Reworking a Nanobody Interface on an HMA Domain, One Round at a Time

The target here was an HMA domain-containing protein, or one domain of it; HMA domains are small folds best known for binding metal ions. The binder was a nanobody of 123 residues, numbered straight along the chain. Everything below was computed, not measured: the structures are models, and each outcome is a prediction read from how a model scored the interface.

Target sequence: MKTSVIVQNLKCDGCANTITQKLSEFRNISDVHINIEESKISFNYIKEEDAFLVKETLKKIGYPSIEDENSLVSKTKSFISCATGKFS

Starting design: QVQLQESGGGLVQAGSSLRLACAATGSIESFKLMGWYRQAPGKQRGMVAIITINGRTKYADSVKGRFTISRDNAKNTVYLQMNSLKPEDTATYYCHAHPYGLIPEDESDAGYWGQGTQVTVSS

A model of the two together, with the target as the first chain:
């Protein structure tokens, strides 16, 4: 099955690299595609629980979905992870 | 267990307005995401507008400024106000809802779909 989520704080290639690397840790998630201009992360999943866990993981690392609050902590995490993704 | 019922479609002249409504009934009390999609003959089903439970919206570029999505969370109902209709807006309009806010990339899965309502705009 295929879905996408729209997230906040997705601004640069470093953010995309960080997200791609983090989502590679999931066994049941594949074909990750990131559209920075649309703030959209697309992927294939097997179980809906896995797609939900992807959303929660993105929120935890600073990329909350558009239906979630965007805290100062989330903005800071995404800024740091974006910078780190450029250097890794 | 969950049913989405669309209403409000019809045949109108270009420049007219229509308001679509879609009520969700059944065992699920809330949906993080609701939206409207449309499919013209020979084309893929495409997003028209989505709205989150906290009222944030996204629109397809082709409808920005003309269409307004809204929702009534107490009634589990999503609306699409369609103004300044064009013949290019002619399509079957589908309601979509997802309890966890997943966006469907095709018609096959990811939440609940309505049966569709026809909107036809004549020149």
């Amino acid at each position: 099955m295929k879905t996408s989520v729209i997230v906040q704080n997705l601004k640069c290639d470093g953010c995309a690299n960080t997200i791609t690397q983090k989502l590679s840790e999931f066994r049941n998630i594949s074909d990750v595609h990131i559209n920075i201009e649309e703030s959209k992360i697309s992927f294939n999943y097997i179980k809906e629980e896995d797609a939900f866990l992807v959303k929660e993981t993105l929120k935890k690392i600073g990329y909350p979905s558009i239906e979630d609050e965007n805290s100062l902590v989330s903005k800071t995490k995404s800024f740091i992870s974006c910078a780190t993704g450029k250097f890794s | 267990q969950v049913q989405l019922q669309e209403s409000g479609g019809g045949l109108v002249q270009a420049g007219s307005s229509l308001r679509l409504a879609c009520a969700a009934t059944g065992s699920i009390e809330s949906f993080k995401l609701m939206g409207w999609y449309r499919q013209a003959p020979g084309k893929q089903r495409g997003m028209v507008a989505i709205i989150t439970i906290n009222g944030r919206t996204k629109y397809a570029d082709s409808v920005k400024g003309r269409f307004t999505i809204s929702r009534d969370n107490a009634k589990n109902t999503v609306y699409l106000q369609m103004n300044s209709l064009k013949p290019e807006d002619t399509a079957t309009y589908y309601c979509h809802a997802h309890p966890y806010g997943l966006i469907p990339e095709d018609e096959s899965d990811a939440g609940y779909w309505g049966q569709g309502t026809q909107v036809t705009v004549s020149s």

The starting nanobody was modelled with two of its loops on the target. Its second loop, CDR2, lay by a target loop: Thr52 touched Ile66 and Glu67, the Asn54 side chain hydrogen-bonded to the backbone of Glu67, and the Arg56 side chain did the same with Ile66 and Asp68. Lys58 rested against target Ile6. The long third loop, CDR3, covered a target strand and helix. There Leu102 sat among Thr3, Glu48, Ala51 and Lys55, while the Ile103 backbone hydrogen-bonded to Thr3 and to the backbone of Ser4. Glu105 paired its charge with target Lys40 and hydrogen-bonded to Ser4. His98 hydrogen-bonded to Glu48, and Tyr100 lay against Phe52. In each round, replacements were made on the best design so far, called the baseline.

The first round was Thr52 to Ser, in CDR2, where the threonine touched target Ile66 and Glu67. Given this replacement, the binder was predicted to bind the target about as well as before, so the baseline stayed. Serine kept both contacts, though Leu102 lost its touch on Lys55. The two side chains are both small and carry a hydroxyl, which probably explains the even result.

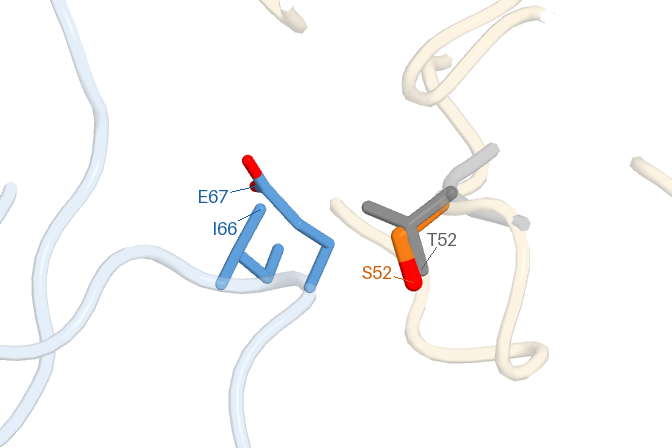
Binder Thr52 to Ser beside target Ile66 and Glu67, with the old side chain gray, the new one orange and the target's residues blue. These views use one predicted model apiece and draw its polar contacts as dashes; the text follows the consensus of the predictions, so the two can differ.

The second round was Pro99 to Arg, in CDR3, at a position with no lasting contact to the target. Carrying it, the binder was expected to bind much like the baseline, which was kept. The arginine found no stable partner on the target either, in keeping with a change that made little difference.

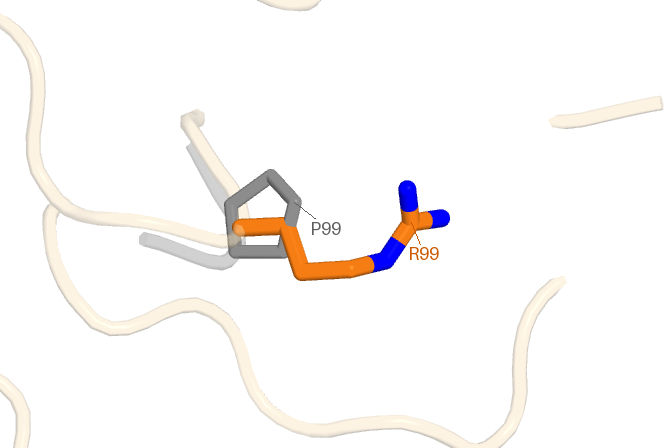
Binder Pro99 to Arg, with no target residue close enough to be drawn.

The third round was Leu102 to Asp. This CDR3 leucine sat against target Thr3, Glu48, Ala51 and Lys55. The predicted call was a large loss of binding, and the baseline stood. The model could not place the aspartate with confidence, so its contacts are unknown. A likely reason is that a charged side chain is a poor substitute for a greasy one beside Ala51.

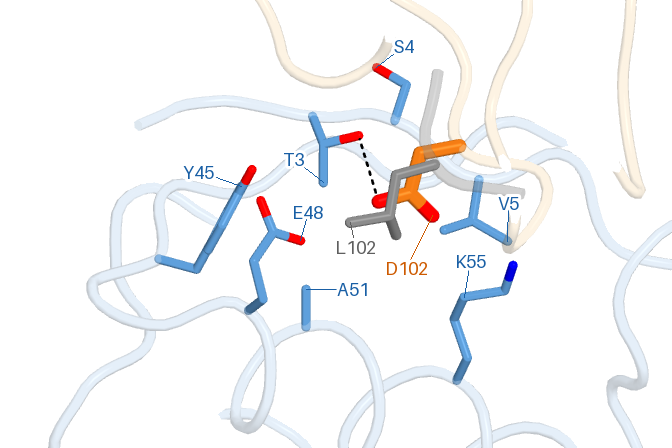
Binder Leu102 to Asp, with target Thr3, Ser4, Val5, Tyr45, Glu48, Ala51 and Lys55.

The fourth round was Gly101 to Lys. The glycine, next door in CDR3, only grazed target Lys55 and Glu67. The computed affinity flag pointed steeply down, and the replacement was dropped. The lysine's position was uncertain in the model. Glycine has no side chain, so a long one here may have had no room, and its positive charge would also have sat near that of Lys55.

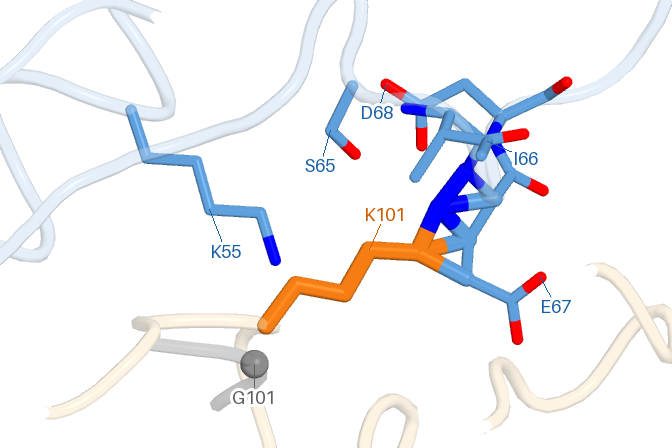
Binder Gly101 to Lys, with target Lys55, Ser65, Ile66, Glu67 and Asp68.

The fifth round returned to the leucine with Leu102 to Ser, again set against Thr3, Glu48, Ala51 and Lys55 of the target. Had it gone ahead, the baseline was predicted to remain by far the better binder, so nothing changed. The serine had no reliable placement. Serine is uncharged, so charge alone cannot account for both losses at this position; the missing greasy bulk probably matters.

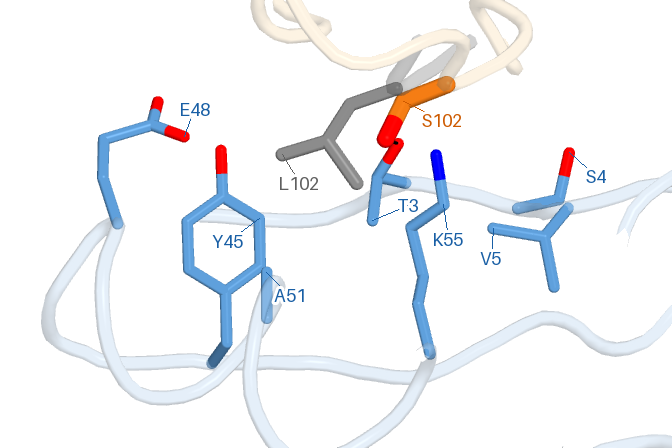
Binder Leu102 to Ser, with target Thr3, Ser4, Val5, Tyr45, Glu48, Ala51 and Lys55.

The sixth round was Gly101 to Thr, at the glycine that brushed target Lys55 and Glu67. Next to the baseline, this variant was predicted to bind the target worse, though not drastically so, and it was not kept. The model gave no trustworthy position for the threonine. Threonine is uncharged and much shorter than lysine, which suggests that even a modest side chain was unwelcome here.

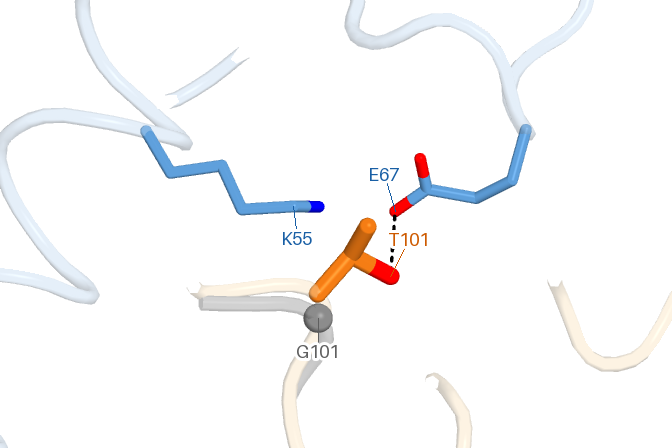
Binder Gly101 to Thr, with target Lys55 and Glu67.

The seventh round was Ile103 to Phe, in CDR3. The isoleucine side chain lay against target Ser4, Val5 and Ile6, while its backbone hydrogen-bonded to Thr3 and to the backbone of Ser4. With phenylalanine in place, the binder was predicted to bind about equally well, and the baseline was retained. Both backbone bonds survived, as did the contacts with Ser4 and Ile6; only Val5 was lost. One greasy side chain had replaced another, which probably explains the tie.

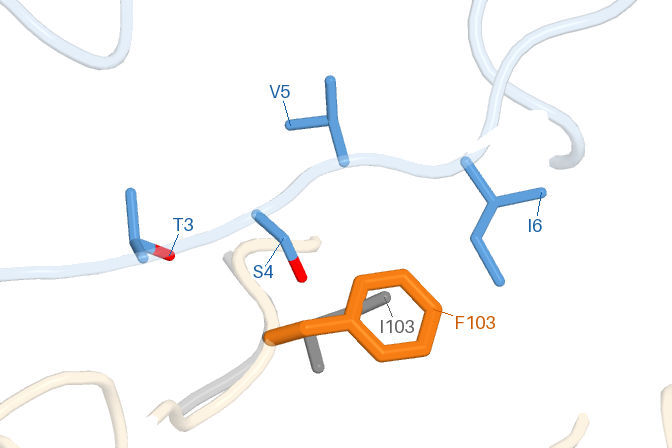
Binder Ile103 to Phe, with target Thr3, Ser4, Val5 and Ile6.

The eighth round was Gly101 to Asp, at the same glycine near target Lys55 and Glu67. Carrying aspartate, the binder was predicted to bind far worse than the baseline, which stayed. The new side chain could not be located with confidence. Lysine and aspartate have opposite charges, yet both brought large predicted losses, so the shared problem was more likely the presence of a side chain than the sign of its charge.

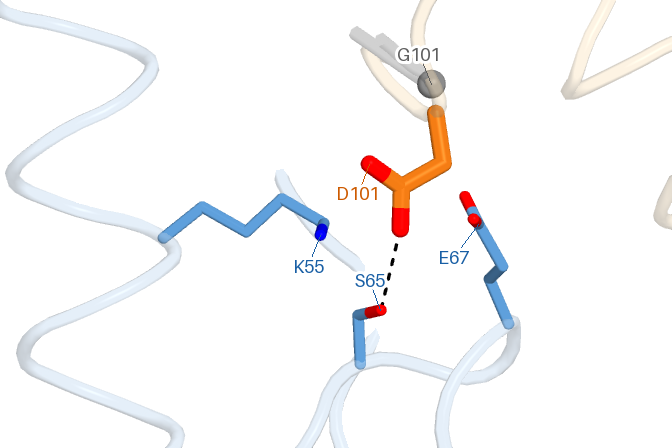
Binder Gly101 to Asp, with target Lys55, Ser65 and Glu67.

The ninth round was Thr52 to Gln, back in CDR2, where threonine touched target Ile66 and Glu67. The predicted call was weaker binding, and the replacement was set aside. The glutamine's placement was unclear. Serine had held its own at this position, and glutamine is polar too but considerably longer, so size is the likelier difficulty.

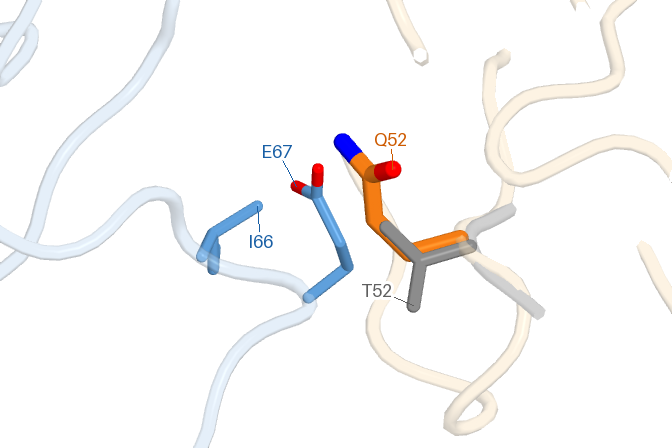
Binder Thr52 to Gln, with target Ile66 and Glu67.

The tenth round was Asp109 to Ile, near the end of CDR3, where the aspartate made only slight contact with target Met1. The computed affinity flag read flat, and the baseline held. The isoleucine made no lasting contact. Nearby, Glu105 gained a backbone-to-backbone hydrogen bond with Lys2, and Asp106 a salt bridge with the same residue. These gains look favorable on paper, but they did not lift the prediction.

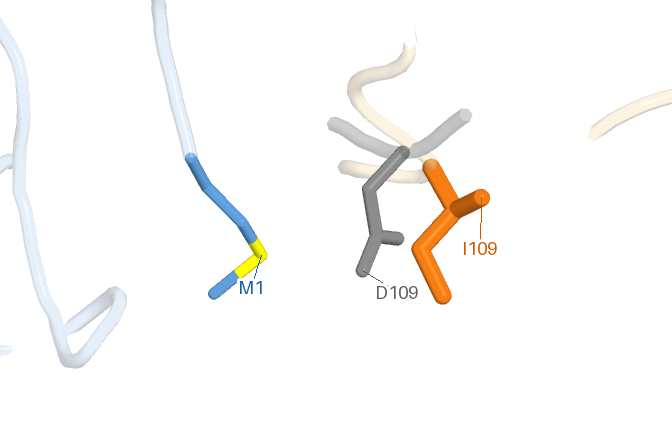
Binder Asp109 to Ile, with target Met1.

The eleventh round was Tyr100 to Val, in CDR3, where the tyrosine lay against target Phe52. Had it gone ahead, the baseline was expected to be matched, not beaten, so it stayed. Valine still touched Phe52, and its backbone gained a hydrogen bond to Lys55. The aromatic ring therefore seemed dispensable, perhaps because a smaller greasy side chain could serve as well.

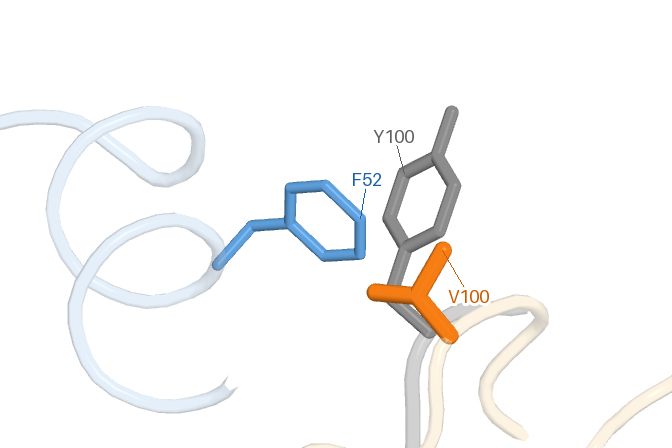
Binder Tyr100 to Val, with target Phe52.

The twelfth round made three replacements together: Thr52 to Ser, Tyr100 to Leu and Asp109 to Val. The old residues touched Ile66 and Glu67, Phe52, and, faintly, Met1. Next to the baseline, the triple variant was predicted to bind the target better, and it became the new baseline. Ser52 kept its contacts, the Leu100 backbone hydrogen-bonded to Lys55, and Lys58 reached Glu38, while Leu102 let go of Lys55 and Val109 touched nothing lastingly. Serine alone had been neutral, and Leu100 and Val109 were never tried singly, so the gain cannot be assigned to any one of the three.

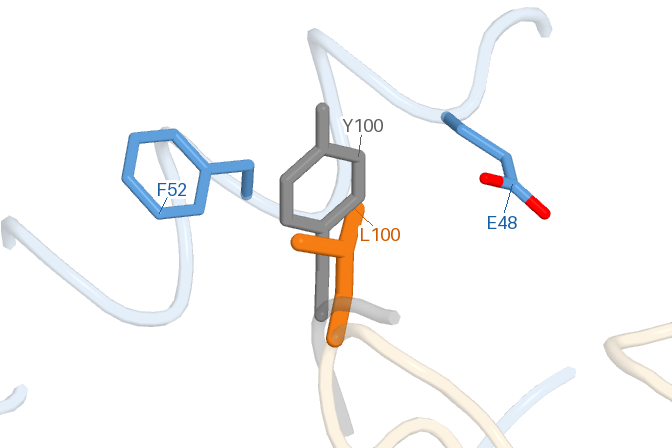
Binder Tyr100 to Leu, one of the three replacements, with target Glu48 and Phe52.

The thirteenth round also combined three: Leu33 to Ser in CDR1, Ile53 to Leu in CDR2 and Ser108 to Leu in CDR3. Leu33 had skimmed target Ile66, Ile53 had skimmed Glu67, and Ser108 had touched nothing steadily. Given all three, the binder was predicted to bind the target worse than the baseline, which stayed. Ser33 lost its slight contact, Leu53 kept its own, and Leu108 came lightly against Met1, while Leu100 moved onto Phe52. The contacts do not show which replacement did the harm.

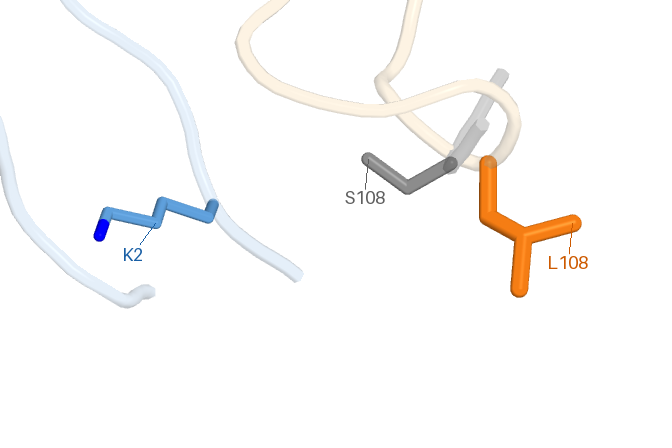
Binder Ser108 to Leu, one of the three replacements, with target Lys2.

The fourteenth round was Ile53 to Val, where the isoleucine made light contact with target Glu67. Carrying it, the binder was predicted to perform like the baseline, which was kept. Valine made the same light contact, and Leu100 again touched Phe52. Both side chains are greasy and differ little in size, so a tie is unsurprising.

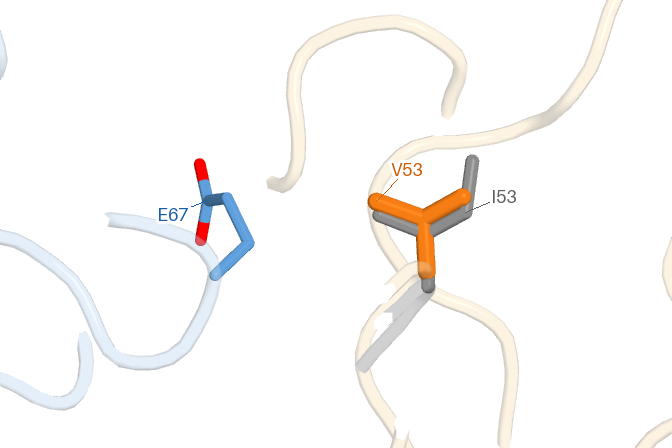
Binder Ile53 to Val, with target Glu67.

The fifteenth round was Glu105 to Leu, in CDR3. The glutamate lay along target Lys2, Thr3 and Ser4, hydrogen-bonded to Ser4 and formed a salt bridge with Lys40. The predicted call was reduced binding, and the baseline stood. Leucine still touched Lys2 and Thr3 but lost the rest, and Asn54 lost some contact with Glu67. Leucine can neither carry a charge nor hydrogen-bond through its side chain, which probably explains the predicted loss.

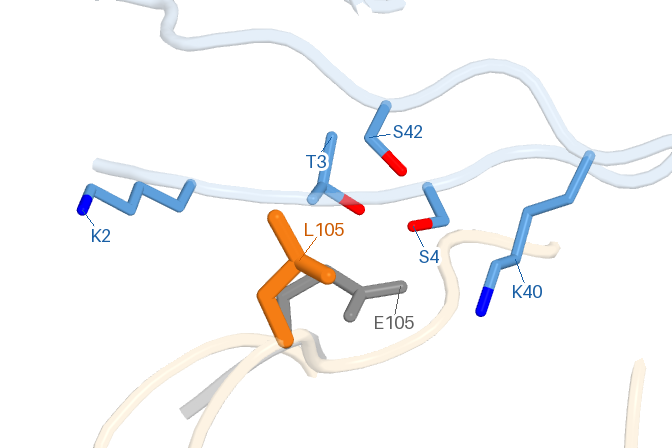
Binder Glu105 to Leu, with target Lys2, Thr3, Ser4, Lys40 and Ser42.

The sixteenth round was Ser108 to Gln, at a CDR3 position without a lasting target contact. The computed affinity flag was flat, so the baseline remained. Glutamine only skimmed Met1, and Leu100 touched Phe52 once more. That last contact had now appeared alongside one predicted loss and two ties, so it was a poor guide to the outcome.

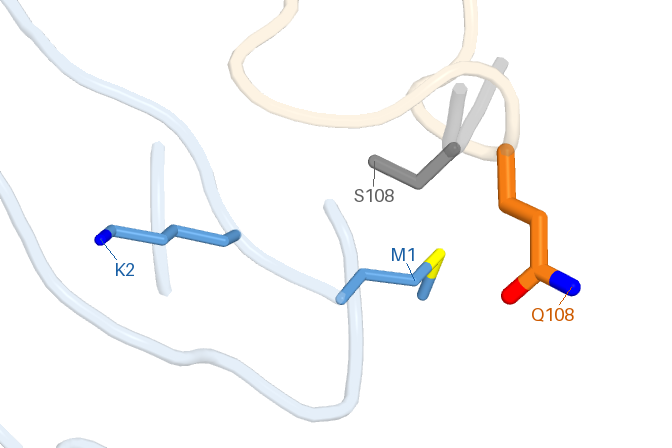
Binder Ser108 to Gln, with target Met1 and Lys2.

The seventeenth round was His98 to Gly, at the start of CDR3, where the histidine hydrogen-bonded to target Glu48. With this replacement, the baseline was predicted to be outperformed, and the glycine variant took its place. Gly98 touched nothing steadily, and the salt bridge from Glu105 to Lys40 was lost. In return, Leu100 met Glu48, the Gly101 backbone hydrogen-bonded to Lys55, and the Asp106 backbone bonded to that of Lys2. Perhaps the smaller residue let the loop settle closer, with the new contacts outweighing the lost ones.

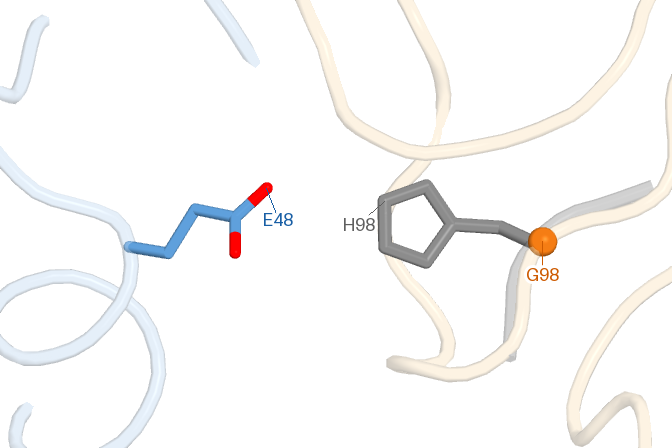
Binder His98 to Gly, with target Glu48.

The eighteenth round was Pro99 to Arg, tried earlier on the starting design and now made on the altered loop. Proline still had no steady partner on the target. Next to the baseline, the arginine variant was predicted to bind the target better, and it was carried forward. Arg99 made no lasting contact either, so the contacts do not explain the gain. The same replacement had been neutral before, which suggests that its value depended on the residues around it.

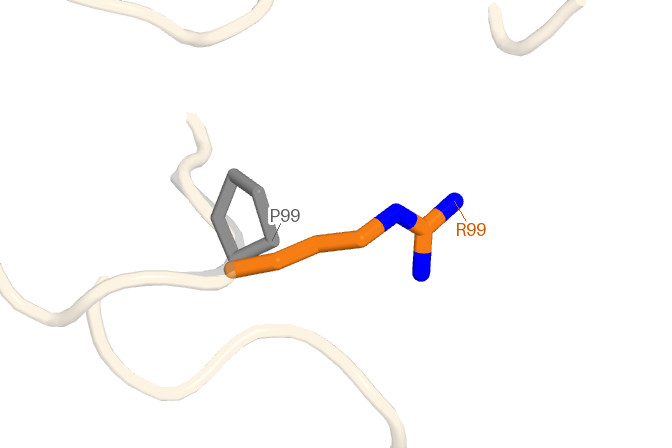
Binder Pro99 to Arg in the altered loop, with no target residue close enough to be drawn.

That variant was the overall best. It differed from the start by Ser52, Gly98, Arg99, Leu100 and Val109, and was predicted to bind far better, though the model was only moderately confident in the interface.

Final design: QVQLQESGGGLVQAGSSLRLACAATGSIESFKLMGWYRQAPGKQRGMVAIISINGRTKYADSVKGRFTISRDNAKNTVYLQMNSLKPEDTATYYCHAGRLGLIPEDESVAGYWGQGTQVTVSS

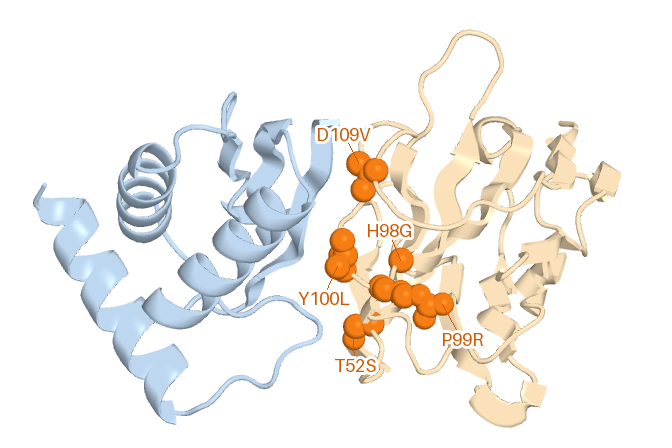
The whole final complex, with the target pale blue, the binder pale orange and the side chains that differ from the start shown as orange spheres.

What did the predictions favor in a binder for this target? At the center of CDR3, they favored a greasy side chain at 102, near target Thr3 and Ala51; aspartate and serine both brought large predicted losses. Beside it, position 101 favored glycine, since lysine, aspartate and threonine were all predicted to be poorer choices. Position 103 favored a large greasy residue, with isoleucine and phenylalanine level, while its backbone held Thr3 and Ser4. At 105, glutamate was preferred to leucine near Lys2, Thr3 and Ser4, although its salt bridge to Lys40 was later lost without spoiling a better-scoring design.

In CDR2, position 52 favored a small side chain against Ile66 and Glu67: serine matched threonine, while glutamine was predicted to weaken binding. Asn54 and Arg56 held the backbone of that target loop in both the starting and final models but were never replaced, so their importance is inferred from contacts alone. Position 53 accepted valine as readily as isoleucine.

Other lessons are less certain. Position 100 did not need an aromatic ring, but leucine's own share in the gain is unknown. Glycine was favored over histidine at 98, and arginine helped at 99 only in the later loop. Positions 108 and 109 tolerated single changes without benefit. The main things to avoid, by these predictions, were side chains at 101, polar residues at 102 and a long residue at 52. An added contact, taken alone, was no promise of better predicted binding.